Side-chain recognition between a minibinder and a GNAT acetyltransferase

The target is a GNAT family acetyltransferase from Methanomicrobia: MVTLGGDIDIFAVSEWDAEALLALYRAGGWWKEEWDPSHIPVLVRSTFSFVVAVHRQSGRTVGMGRAISDGVSDAYIQDLVVLPEFRNRGVGKALLMRLVDICRARGISWIALVAEPGTSDFYRESGFVVMEGHIPMRYQGGERTC

The starting binder has 71 residues: STPAEIARAERLLRNYLSVIDHDFDGLSDETKEALREMVREIFEKYPAGAIEKIHEAFFAVLELAQALEAQ

Predicted complex (target, then binder):
Amino acid sequence: MVTLGGDIDIFAVSEWDAEALLALYRAGGWWKEEWDPSHIPVLVRSTFSFVVAVHRQSGRTVGMGRAISDGVSDAYIQDLVVLPEFRNRGVGKALLMRLVDICRARGISWIALVAEPGTSDFYRESGFVVMEGHIPMRYQGGERTC
Amino acid sequence: STPAEIARAERLLRNYLSVIDHDFDGLSDETKEALREMVREIFEKYPAGAIEKIHEAFFAVLELAQALEAQ
Repeated sequence: MVTLGGDIDIFAVSEWDAEALLALYRAGGWWKEEWDPSHIPVLVRSTFSFVVAVHRQSGRTVGMGRAISDGVSDAYIQDLVVLPEFRNRGVGKALLMRLVDICRARGISWIALVAEPGTSDFYRESGFVVMEGHIPMRYQGGERTC
Repeated sequence: STPAEIARAERLLRNYLSVIDHDFDGLSDETKEALREMVREIFEKYPAGAIEKIHEAFFAVLELAQALEAQ
């Protein structure tokens, strides 16, 4: 468990309120209304590490992130988002570093991500470096169902 | 308490139990079960709509869990 400024707690979880996570996926711009929200609980339980940020006084879920891994080789971080009203308070960095710490504690040292355009400084300040010559690629017809 | 408040409290209970289970890897299964029981007792003690009191009580459990894990 990590606490940011006595105000925001960062938890690793295998189950969480799907409505709260849906709101975060919407805030990240990744949710399509035709997708099945019942997949969110499955996603959380099956993810190698899923973390949430909770505003202590209100109990609101204000951020999330996750690491995808087989537990023995590499990890990839994705779905890092903070609600707009809680941005610029270090919550995103706390979520990111919690995921990195969990991965490292479980013996994983290759931890990668694809940064959204304009966000590379945020990740560099957290110890990430650009992978020169690597090109992220997406299958053309693929859309996430979550 | 209203049905909506009761449903919200049930979701919070599941959330809080998940934190005990998954954010305190340094704790034994026996210690985790004792902490989970403390969490369940919070939701028995307070009305479902008393969200602020429920959060305050849960954070006391979290502080205890952190202290036990640091031992």

The site on the target runs along a strand from Asp9 to Ala12 and into a loop from Val13 to Asp17. It also takes in the N-terminal Met1, a loop from Arg56 to Gly59, and Arg98 on a helix. The binder meets this surface with its first and third helices.

All structures and binding outcomes described here come from computation, and none from measurement. Each mutant carries one or more swaps in the binder and is compared with the parent, the best design up to that point.

Mutant 1. R14H replaces a first-helix arginine that lies against target Glu15 and forms a salt bridge with it. If we introduce this swap, we see looser predicted binding. The mutant cannot be placed reliably on the target, but histidine, being shorter and mostly neutral, is probably a poor partner for the glutamate.

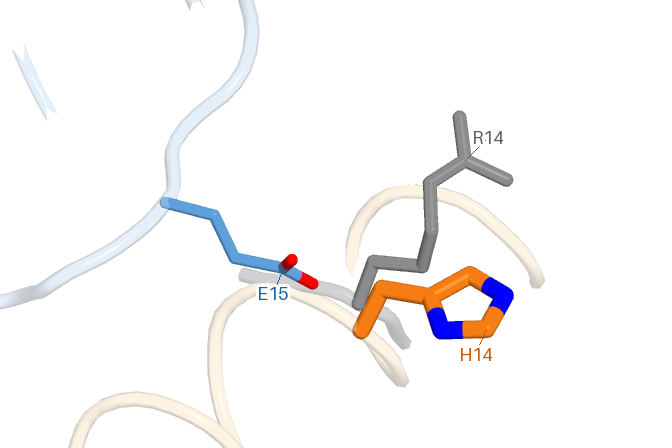
R14H beside target Glu15, with the old side chain in gray, the new one in orange and the target in blue. Only one of the repeated predictions is pictured each time, with dashes for its possible hydrogen bonds; some don't hold up in repeat predictions, and the text doesn't count them.

Mutant 2. F59E exchanges a third-helix ring that rests on target Asp9 and Arg56. Relative to the parent, it makes the modelled interaction weaker. The new contacts are uncertain. Although glutamate could pair with Arg56, lost packing and repulsion from Asp9 may outweigh that attraction.

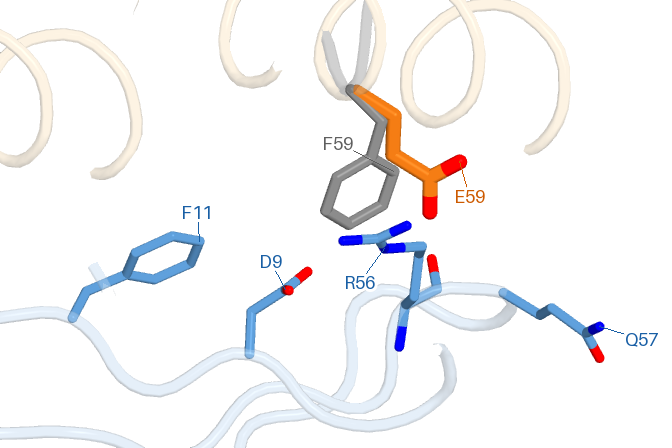
F59E overlaid on the parent's pose, near target Asp9, Phe11 and Arg56.

Mutant 3. N15F, D23L and Q66L make three polar positions hydrophobic. Asn15 touches target Trp16, and Gln66 target Met1. Asp23 sits against target Met1, Phe11 and Ala12, hydrogen-bonds to the Met1 and Ala12 backbone, and pairs with target Arg98. Predicted binding goes down sharply. No dependable pose emerges. Leucine's inability to hydrogen-bond at position 23 is a plausible cause, though no swap is isolated.

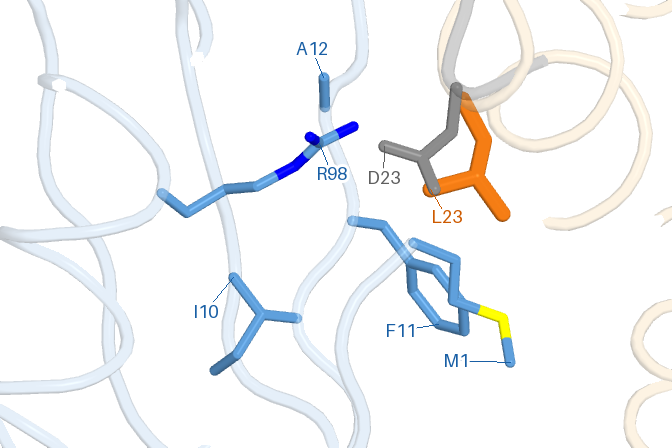
D23L overlaid on the parent's pose, among target Met1, Phe11, Ala12 and Arg98.

Mutant 4. D23P, D25N and L62F alter that same Asp23, the loop residue Asp25, which pairs with target Arg106, and Leu62, which covers target Met1 and Phe11. With these introduced, computed affinity falls steeply. The bound geometry is unresolved. Proline lacks a polar side chain and may distort the end of the first helix, while the other swaps remove a charge and add bulk.

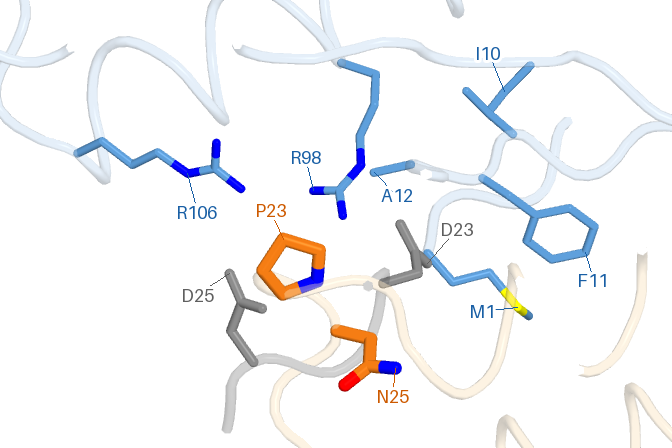
D23P and D25N overlaid on the parent's pose, with target Met1, Ala12, Arg98 and Arg106.

Mutant 5. R36K changes a second-helix residue that has no lasting contact with the target. If we introduce it, predicted binding stays about the same, and the starting design remains the parent. Lysine finds no steady partner either, as befits a conservative swap away from the interface.

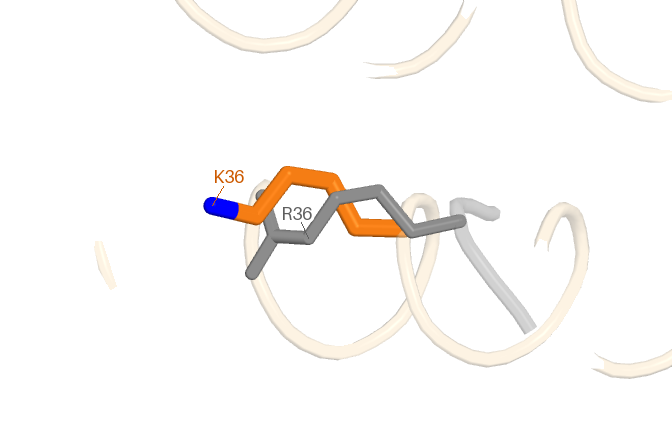
R36K, with no target residue near enough to be drawn.

Mutant 6. R11K, H22R and D23P come together. Arg11 has no regular target partner, His22 leans on target Val13 and Ser14 and hydrogen-bonds to the serine, and Asp23 holds the polar network described above. Relative to the parent, the predicted interaction is weaker. No trustworthy pose is available, but proline again removes the hydrogen-bonding side chain at position 23, which may contribute.

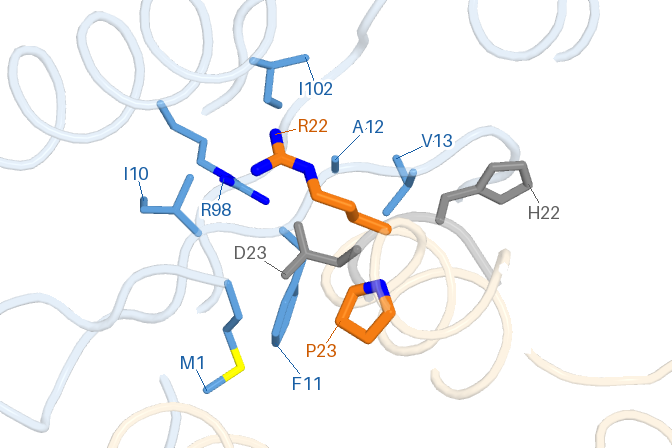
D23P and H22R overlaid on the parent's pose, near target Phe11, Ala12, Val13 and Arg98.

Mutant 7. V19D puts a carboxylate where the binder's valine meets target Phe11. Modelled binding goes down by a wide margin. The mutant finds no well-defined placement; the likely difficulty is the cost of stripping water from a charge to set it against an aromatic ring.

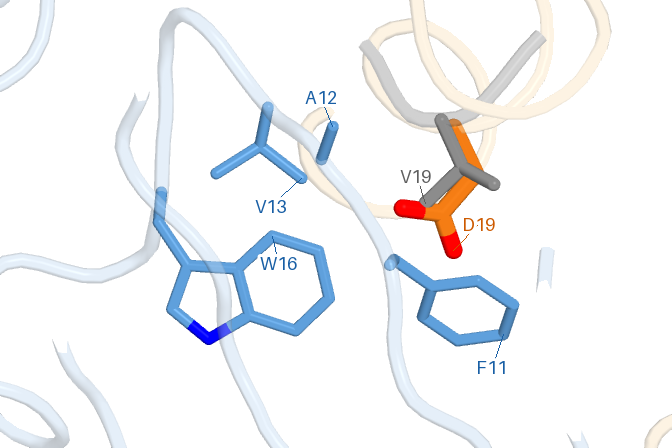
V19D overlaid on the parent's pose, facing target Phe11 and Trp16.

Mutant 8. D23N neutralizes the aspartate that links the target's Met1 and Ala12 backbone to its Arg98. With this swap introduced, predicted affinity rises, and the mutant becomes the parent. Asn23 keeps the packing and the bond to Ala12, hydrogen-bonds to Arg98, and meets Met1 backbone to backbone. Binder Ser18 gains a bond to target Ser14, while the Asp25 salt bridge and the contact of Phe59 with target Asp9 lapse. Position 23 appears to need hydrogen bonding more than charge.

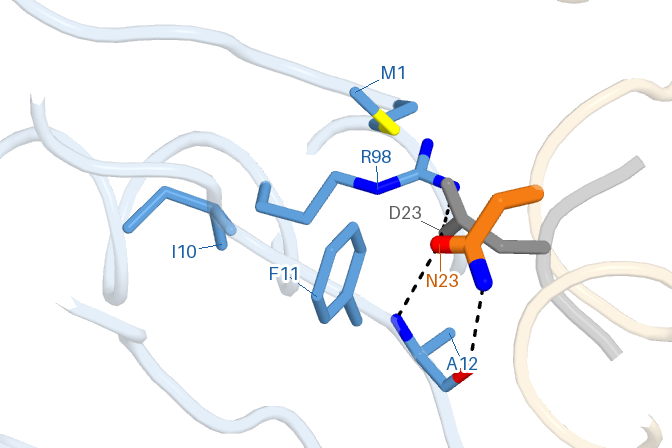
D23N among target Met1, Phe11, Ala12 and Arg98.

Mutant 9. R14P, N15W, F24A and E63K span both contact helices and a loop. In the parent, Arg14 and Glu63 only graze target Glu15 and Arg56, respectively, while Asn15 touches target Trp16 and Phe24 target Met1. If we introduce all four, we see looser computed binding. The binder shifts: Pro14 meets target Glu15, Trp15 spreads from there to Asp17, and Ala24 loses contact. Lys63 reaches target Met1 and Thr3 but lies near the like-charged Arg56. That repulsion, or proline's strain on the helix, could be responsible.

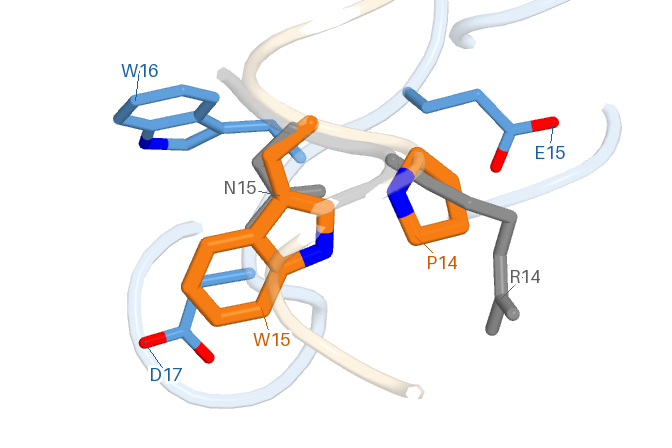
N15W and R14P beside target Glu15, Trp16 and Asp17.

Mutant 10. V19I adds a carbon to the valine, which now contacts target Phe11 and Trp16. Relative to the parent, it makes the predicted interaction stronger, and it is carried forward. Isoleucine touches the same two rings, so the contacts alone do not explain the gain. It may fill the space beside them more completely.

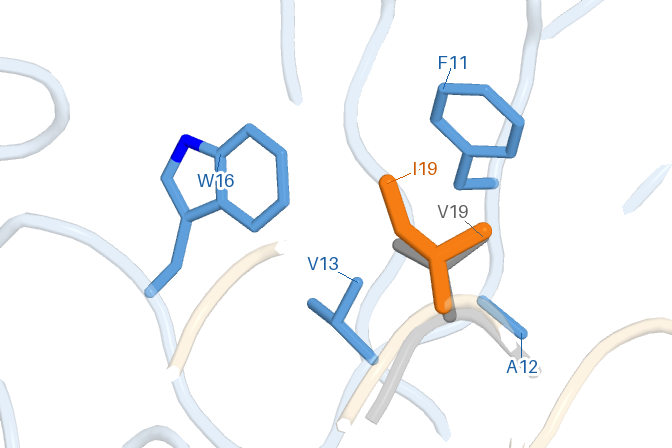
V19I facing target Phe11 and Trp16.

Mutant 11. H55R, E63D and Q66R all lie on the third helix. His55 hydrogen-bonds to the backbone of target Arg56, Glu63 has no persistent partner, and Gln66 rests on target Met1. Computed binding goes up, and this mutant becomes the parent. Arg55 bonds to the backbone of target Gln57 and Ser58, and Asp63 pairs with target Arg56. Arg66 bonds to target Thr3 and pairs with Asp9, although it also approaches the positive Arg56. Binder Arg14 regains its salt bridge. Better polar complementarity probably explains the gain, which belongs to the set as a whole.

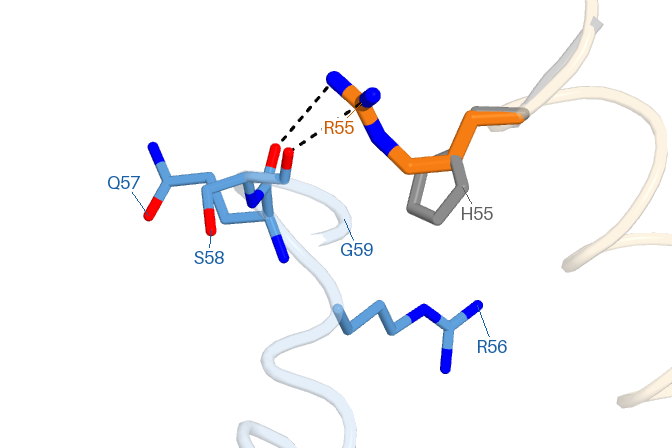
H55R along the target loop from Arg56 to Gly59.

Mutant 12. H22N, D25P, A60E and L62V are combined. His22 lies along target Ala12 to Ser14, bonding to the serine, and Leu62 covers target Met1 and Phe11; Asp25 and Ala60 make no stable contact. With these introduced, modelled affinity rises, and all four pass into the parent. Asn22 preserves the serine bond and Val62 stays on Phe11, while Pro25 and Glu60 remain unengaged. Binder Phe59 now reaches target Phe11, and Ser18 bonds to target Ser14. Smaller side chains may let the helices settle closer, and proline may stiffen the loop.

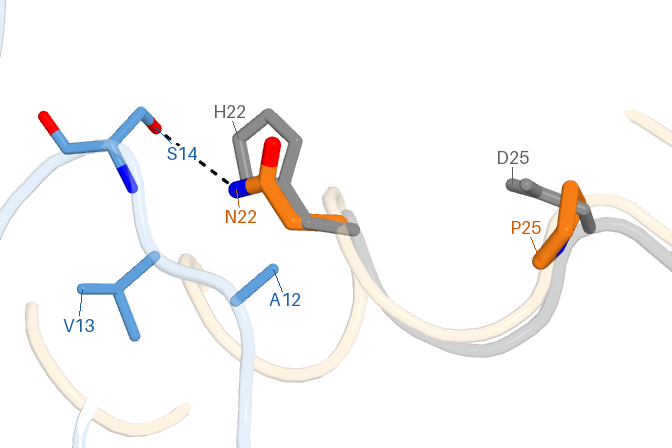
H22N and D25P, with target Ala12, Val13 and Ser14.

Mutant 13. N15V replaces an asparagine that touches target Trp16 and, in this parent, hydrogen-bonds to the backbone of target Asp17. If we introduce it, we see looser predicted binding. Valine keeps the tryptophan contact but cannot make the bond, and binder Asn22 and Arg55 also lose hydrogen bonding. The amide seems to supply something that packing alone does not.

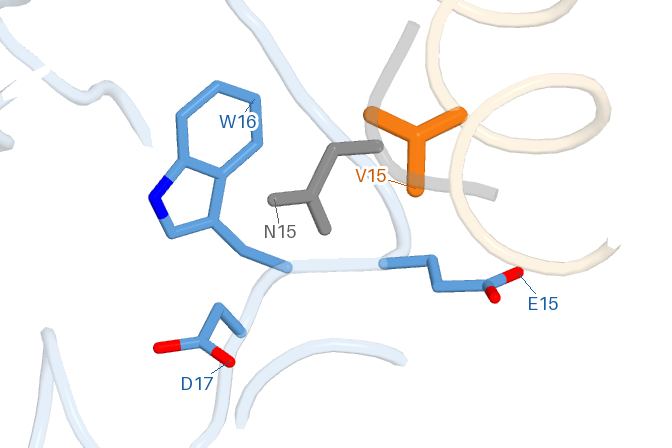
N15V beside target Glu15, Trp16 and Asp17.

Mutant 14. N15H, R55Q and F59Y change that same asparagine, the arginine gripping the target backbone from Arg56 to Ser58, and the ring on target Phe11 and Arg56. Relative to the parent, the computed interaction is weaker. His15 lies along target Glu15 to Asp17 without the backbone bond, Gln55 merely brushes the target loop, and Tyr59 keeps the ring's partners. The missing hydrogen bonds are the likeliest cause, although the swaps are not separated.

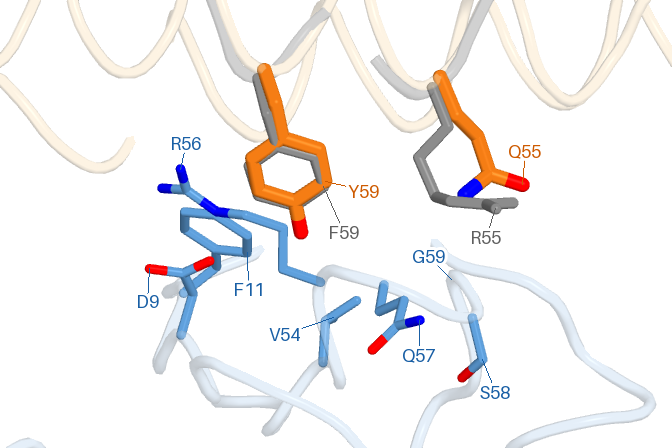
R55Q and F59Y, with target Phe11 and the loop from Arg56 to Gly59.

Mutant 15. R11V, R14L, S18E and I19V run along the first helix. Arg11 and Arg14 pair with target Asp17 and Glu15, respectively, Ser18 hydrogen-bonds to target Ser14 and the Glu15 backbone, and Ile19 meets target Phe11 and Trp16. Predicted binding goes down sharply. Both salt bridges vanish, and Glu18, while still bonding to Ser14, brings its charge close to Glu15. Val19 keeps both aromatic partners but reverses a favorable swap. Much of the loss probably comes from trading attraction for repulsion at an acidic loop.

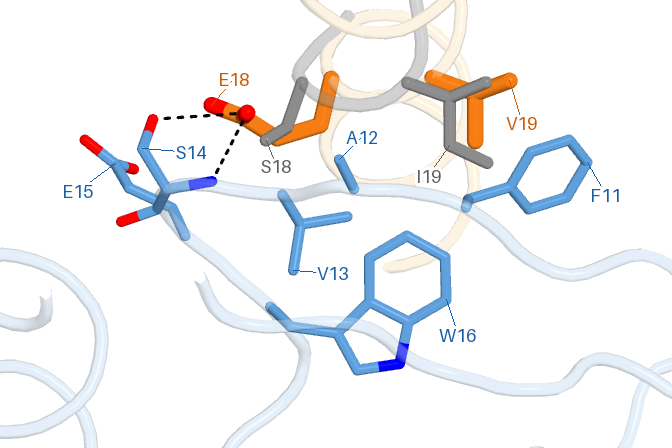
S18E and I19V against the target segment from Phe11 to Trp16.

Mutant 16. V62T, D63Y and R66M alter the third helix, where Val62 touches target Phe11, Asp63 pairs with target Arg56, and Arg66 engages target Asp9 and the Met1 backbone. With these introduced, modelled affinity falls. Thr62 contacts Met1 instead of Phe11, Tyr63 hydrogen-bonds to Arg56, and Met66 simply rests on Met1. These contacts apparently fail to compensate for the lost salt bridges and aromatic contact.

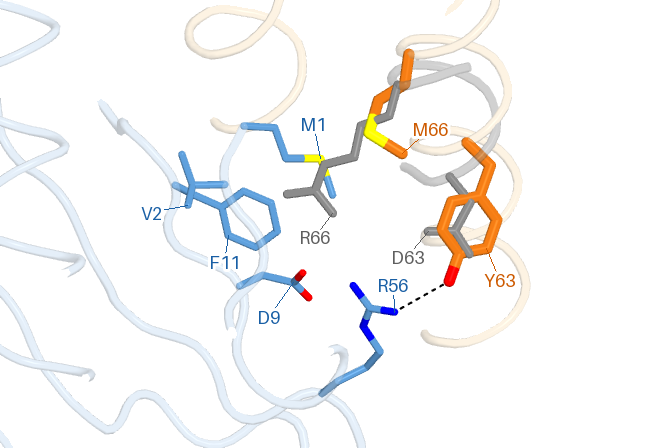
R66M and D63Y near target Met1, Asp9 and Arg56.

The best design overall is mutant 12, which is predicted to bind far better than the start and has a confidently modelled interface. It carries V19I, H22N, D23N, D25P, H55R, A60E, L62V, E63D and Q66R: STPAEIARAERLLRNYLSIIDNNFPGLSDETKEALREMVREIFEKYPAGAIEKIREAFFEVVDLARALEAQ

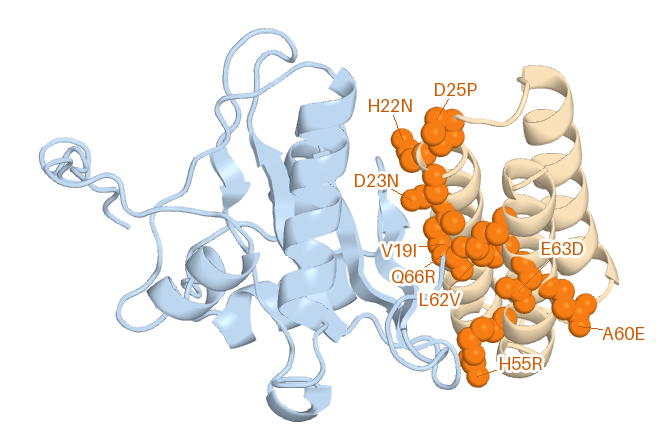
The final complex, with the target in pale blue, the binder in pale orange and the side chains that differ from the start as orange spheres.

Against this target, the predictions favor a hydrophobic center ringed by polar contacts. Binder Ile19, Phe59 and Val62 gather on target Phe11, and Ile19, which is preferred to valine, also meets Trp16. Compact, neutral hydrogen-bonding residues (Asn15, Ser18, Asn22 and Asn23) follow the target from Ala12 to Asp17. Around them, binder Arg11, Arg14 and Arg66 pair with target Asp17, Glu15 and Asp9, respectively, Asp63 pairs with target Arg56, and Arg55 reaches the backbone of that residue's loop. Single swaps support the preferences at positions 14, 15, 19, 23 and 59; the others rest on combined swaps and modelled contacts. The predictions disfavor acids at 19 and 59, loss of the arginine at 14 and loss of the amide at 15. Less certainly, they also argue against an acid at 18 and against leucine or proline at 23.